Side-chain replacements in a minibinder against a RiboL-PSP-HEPN protein

The target is a RiboL-PSP-HEPN domain-containing protein from Gammaproteobacteria.

Target sequence: MELDFRRPPVYHFKKRLRRINVIKHISTDIRVNECSKYQYKDAVLNQFYILSMVALWQGHIEYTTKYYLENMLKGEKNSRLLSVVHERKNKIIRQFNTPSAESINTVFKELFNIPKVFKGLSSQGLDNKATKDKLELILDCRHEIAHTAFCTSVELTEEVRLDFKDFIIELAENLEQVLVKEFSG

Starting binder, the first reference: MKETKAERERRRKAAMELLEFANEEKEHIIEQSGDFTPEQIRKFEKFMNVVEELLRAELKELS

All structures and changes in binding are computational predictions, unconfirmed by measurement.

1. A15V+V50Y+L54Y. In the binder's first helix, A15 grazes target V22; in its second, V50 meets target V44 and L54 meets target K41 and L45. The calculation is indifferent, and the reference stands. V15 rests on target V22, Y50 switches to target Y40, and Y54 adds target V44, so larger side chains appear to fit without net benefit.

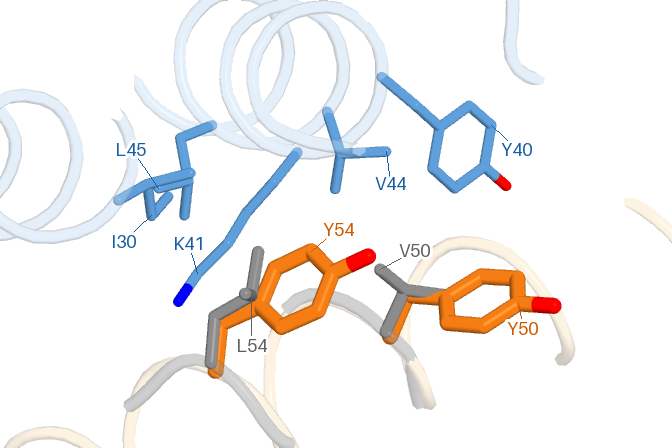
L54Y and V50Y near target Y40, K41, V44 and L45, with old side chains gray, new ones orange and target residues blue. Throughout, dashed lines are the polar contacts of just the one model drawn; the discussion ignores those that don't recur across predictions.

2. A14S+Q32H+E58Y. Binder A14 touches target V22, loop residue Q32 brushes target N97, and E58 lies on target I26 near the like-charged D29. The calculation strongly favors this candidate, which becomes the reference. S14 keeps its contact, H32 has no stable partner, and Y58 covers target H25, I26 and D29. Exchanging charge repulsion for aromatic packing is the likeliest cause, although it is not isolated.

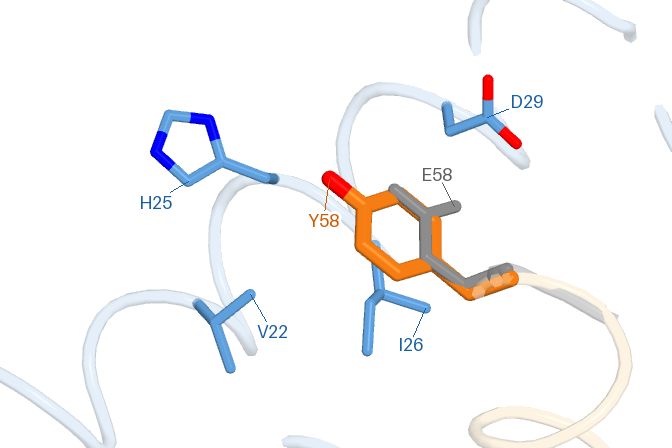
E58Y with target V22, H25, I26 and D29.

3. F44L+L54H. On the binder's second helix, F44 contacts target L51 and A146, and L54 contacts target K41 and L45. The predicted effect is strongly negative, and no reliable binding mode emerges. Leucine may underfill the space of the phenyl ring, or histidine may be too polar for a site that tolerates tyrosine.

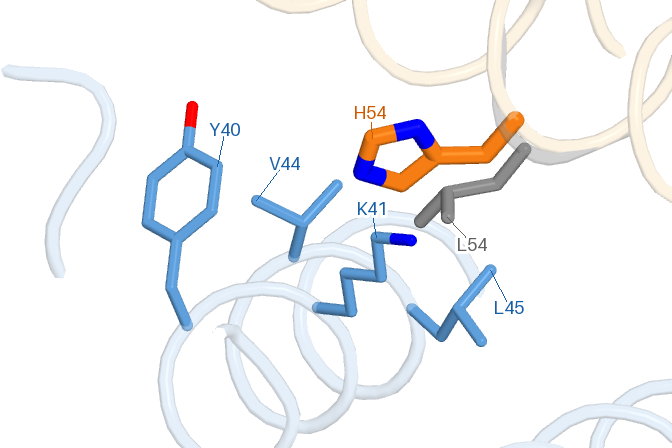
L54H with target Y40, K41, V44 and L45.

4. A22F+E25D+F47I. Binder A22 touches target F48, E25 forms a salt bridge with target R142, and F47 spans target V44, Q47, F48, I145 and A149. The candidate is disfavored. The binder shifts: F22 stays on target F48, D25 pairs with target R16 and R19, and I47 retains only target Q47 and F48. Lost aromatic coverage at 47 or added bulk at 22 could be responsible.

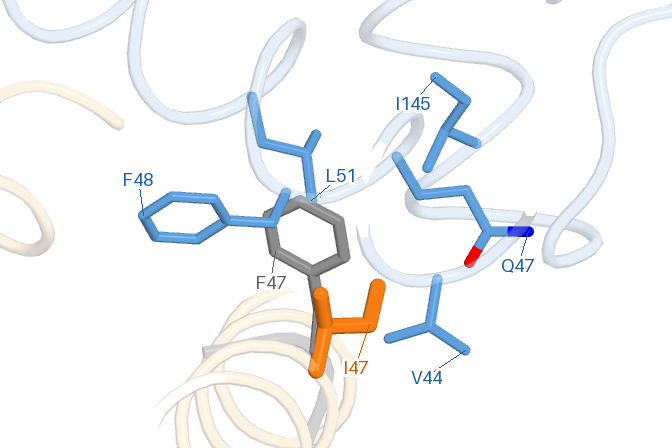
F47I with target V44, Q47, F48, L51 and I145, the old binder overlaid on the new pose.

5. L18P+F21M+L55M. Binder L18 sits among target I20, V22, I23 and F48, F21 meets target S52, A55 and L56, and L55 skims target I26. The calculation strongly disfavors the set and cannot place the binder with confidence. Proline is the main suspect, since it would disrupt the first helix while removing a hydrophobic anchor.

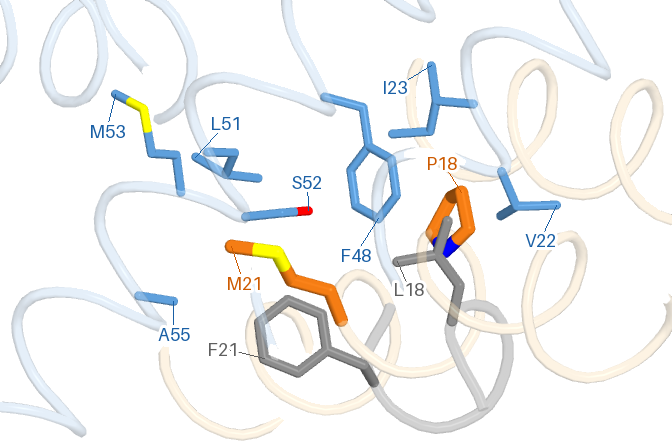
L18P and F21M near target I23, F48, S52 and A55, overlaid on the reference pose.

6. F36M+E61R. Binder loop residue F36 touches target A146 and H147, while E61, near the end of the second helix, lies close to the acidic target D29. The predicted effect is positive, and both replacements enter the reference. R61 forms a salt bridge with target D29 and reaches N33. M36 keeps only target H147, to which binder D35 now hydrogen-bonds. Turning repulsion into attraction plausibly contributes most.

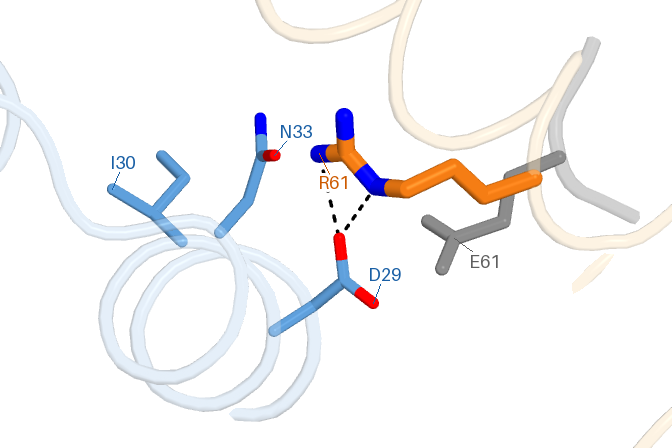
E61R with target D29, I30 and N33.

7. L18D+M36E+L54K. Binder L18 contacts target I20, I23 and F48, M36 contacts target H147, and L54 contacts target I30, K41 and L45. This candidate is strongly disfavored, and its placement is uncertain. Charges are costly to bury against nonpolar surfaces, and K54 may also repel target K41.

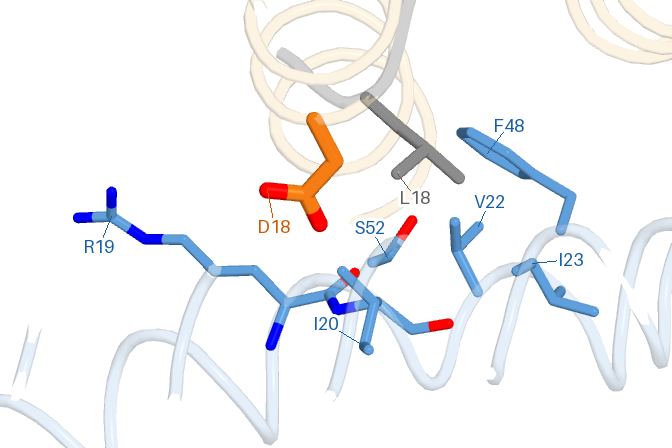
L18D near target I20, I23 and F48, overlaid on the reference pose.

8. F21Y+F47L+R61N. Binder F21 meets target S52 and L56, F47 covers the patch from target V44 to I145, and R61 pairs with target D29. The predicted effect is negative. Y21 hydrogen-bonds to the backbone of target L51, but L47 keeps only target V44 and A149, and N61 has no lasting contact. Losing the ring and the salt bridge probably outweighs the new bond.

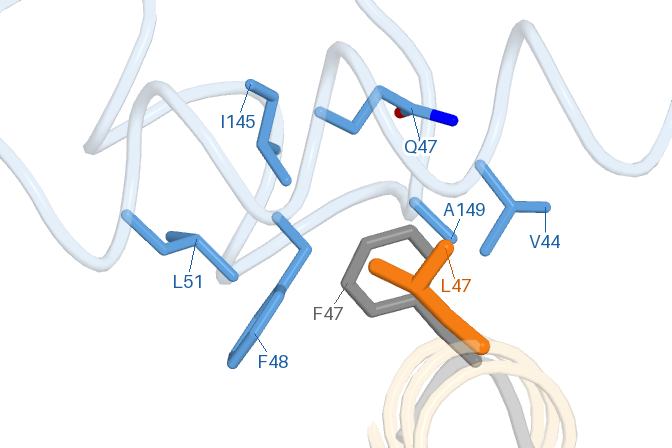
F47L with target V44, Q47, F48, L51, I145 and A149.

9. L18Y+Q40F+Y58T. Binder L18 occupies the patch around target I20, I23 and F48, Q40 rests on target H147, and Y58 covers target H25, I26 and D29. The calculation weighs heavily against the combination. Y18 and T58 hydrogen-bond to target S52 and D29, respectively, but T58 loses target H25 and F40 only grazes target H147. Crowding at 18 or reduced coverage at 58 may offset the added bonds.

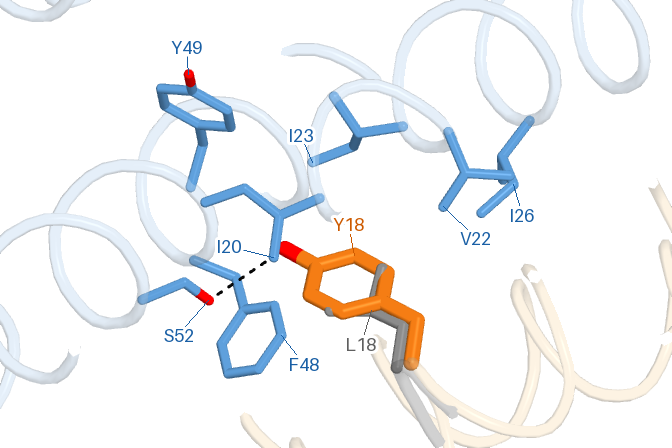
L18Y near target I20, V22, I23, F48 and S52.

10. R11N+A15E. In the binder's first helix, R11 lies against target H25 and A15 lightly touches target V22. The predicted effect is strongly negative. N11 loses its hold, E15 skirts target V22 and I26, and binder S14, L18 and L54 each lose a partner. Asparagine may be too short, or glutamate unsuited to this nonpolar edge.

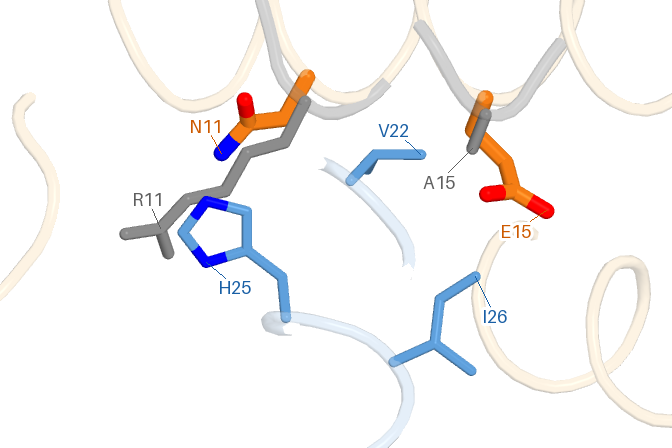
R11N and A15E with target V22, H25 and I26.

11. E25K+Q40I. Binder E25 is in marginal contact with target A55 and R142, and Q40 touches target H147. The pair is disfavored. K25 settles on target A55 and I40 stays on target H147, so the contacts explain little. A positive charge near target R142 is one possible cost.

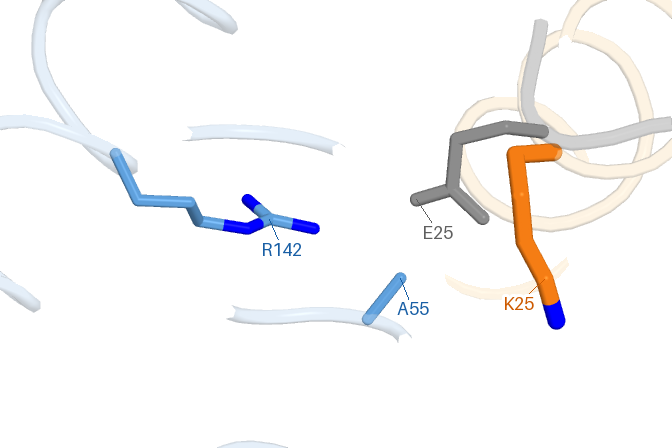
E25K with target A55 and R142.

12. E17M+F21V+H32N. Binder E17 forms a salt bridge with target R19, F21 meets target S52 and L56, and H32 lacks a consistent partner. The calculation favors this candidate, and it becomes the reference. M17 lies along target R16 and R19, V21 keeps both partners, and binder N32 and H28 hydrogen-bond to target N97. The smaller valine may let the helix seat better, though the replacements cannot be credited separately.

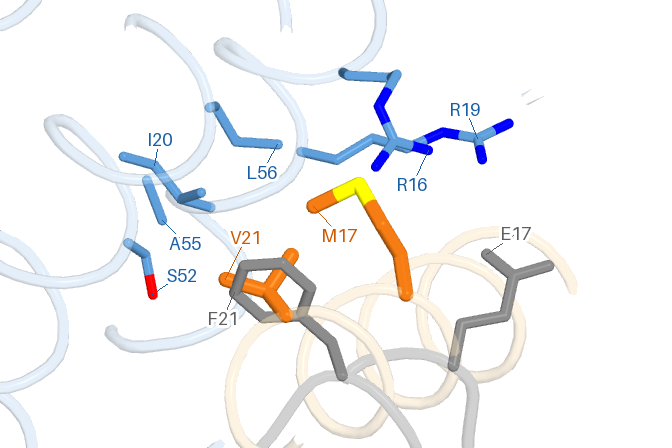
F21V and E17M near target R16, R19, S52 and L56.

13. R11H+A15T+K43E. Binder R11 touches target V22 and hydrogen-bonds to target H25, A15 brushes target V22, and K43 meets target T148 and A149. The predicted effect is neutral, so the reference is retained. H11 keeps both partners without the hydrogen bond, T15 remains peripheral, and E43 disengages. The contacts of K43 therefore seem dispensable.

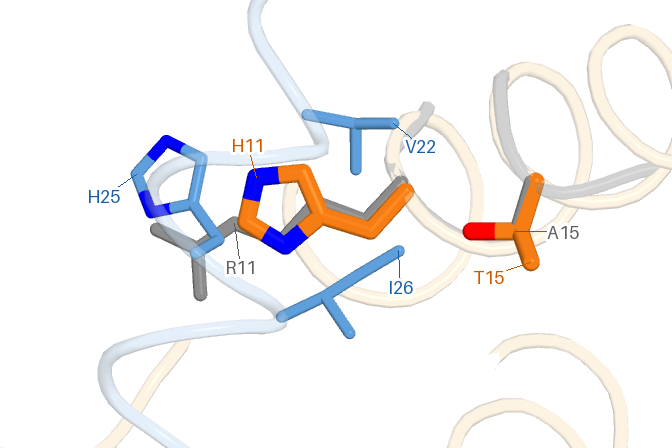
R11H and A15T with target V22, H25 and I26.

14. N23K+H28F+I29T. Binder N23 makes no regular contact, H28 hydrogen-bonds to the backbone of target N97, and I29 touches target A146. The calculation shows no clear preference. K23 stays free, F28 rests on target N97, and T29 hydrogen-bonds to target R142. These contacts may compensate for the hydrogen bonds to target N97 that positions 28 and 32 lose.

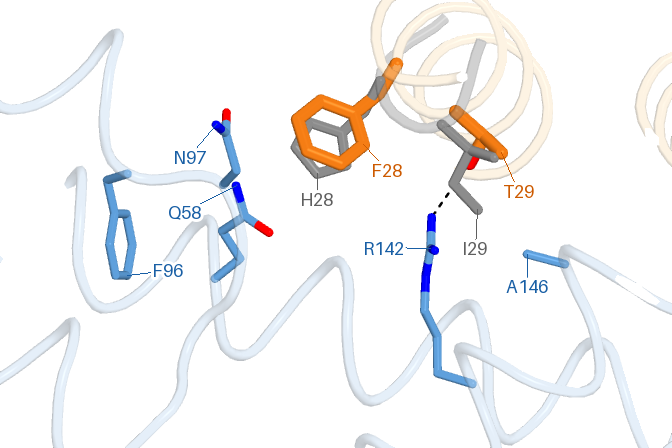
H28F and I29T near target N97, R142 and A146.

15. R11H+H28F+K43E. Binder R11 engages target V22 and H25, H28 engages target N97, and K43 lies on target T148 and A149. Predicted binding is essentially unchanged. H11 now hydrogen-bonds to target H25, and binder Q40 to the backbone of target H147, while E43 detaches and the hydrogen bonds to target N97 disappear. These polar contacts appear exchangeable.

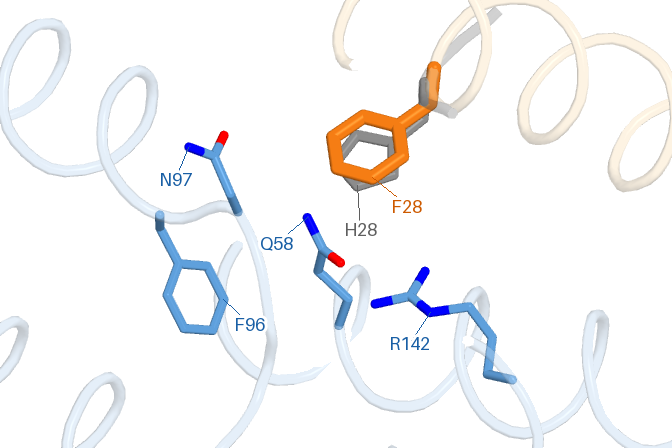
H28F with target Q58, F96, N97 and R142.

16. E25K+K43R+V51F. Binder E25 touches target A55 and pairs with target R142, K43 meets target T148 and A149, and V51 meets target F48. The candidate is strongly disfavored. K25 brings a like charge near target R142, R43 keeps its partners, and F51 spreads onto target V44 and L45, while binder V21, H28 and I29 lose contacts. Repulsion and excess bulk in the core are both plausible causes.

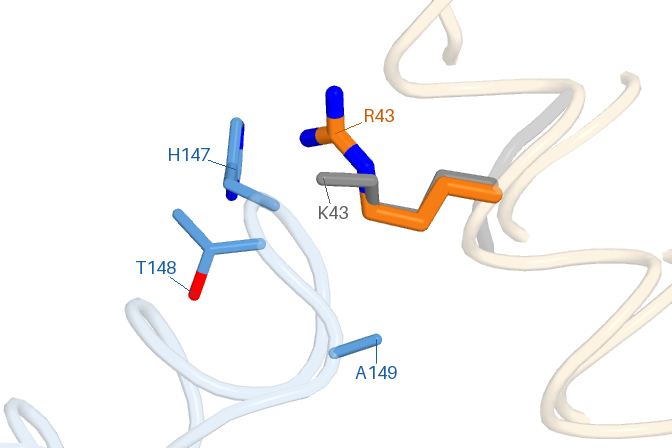
K43R with target H147, T148 and A149.

Candidate 12 is the best design overall, strongly favored over the start and with a confidently predicted interface. It carries A14S+E17M+F21V+Q32N+F36M+E58Y+E61R.

Final binder: MKETKAERERRRKSAMMLLEVANEEKEHIIENSGDMTPEQIRKFEKFMNVVEELLRAYLKRLS

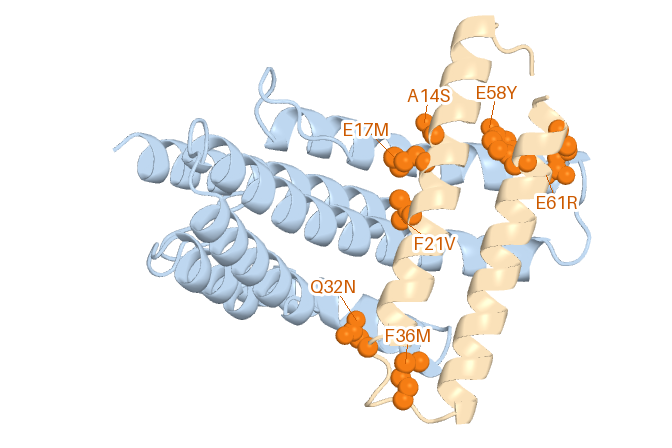
The final complex, with the target pale blue, the binder pale orange and side chains that differ from the start as orange spheres.

The predictions favor a hydrophobic core around target F48, V44 and I23, with the caveat that every candidate combines several replacements. In the binder, this means leucine at 18, phenylalanine at 44 and 47, compact side chains at 22 and 51, and leucine or tyrosine at 54. Valine suffices at 21, and methionine suits 17, alongside the target's R16 and R19.

At the rim, the calculation favors tyrosine at 58 over target I26, arginine at 61 opposite target D29, and glutamate at 25 opposite target R142. Arginine or histidine serves at 11, and the best design has N32 and Q40 against target N97 and H147. Binder positions 23, 28, 29 and 43 appear more permissive. The predictions argue against charges at 18 or 54, proline at 18, a smaller side chain at 47, acids near target D29, and lysine near target R142. Added contacts or hydrogen bonds do not by themselves improve predicted binding.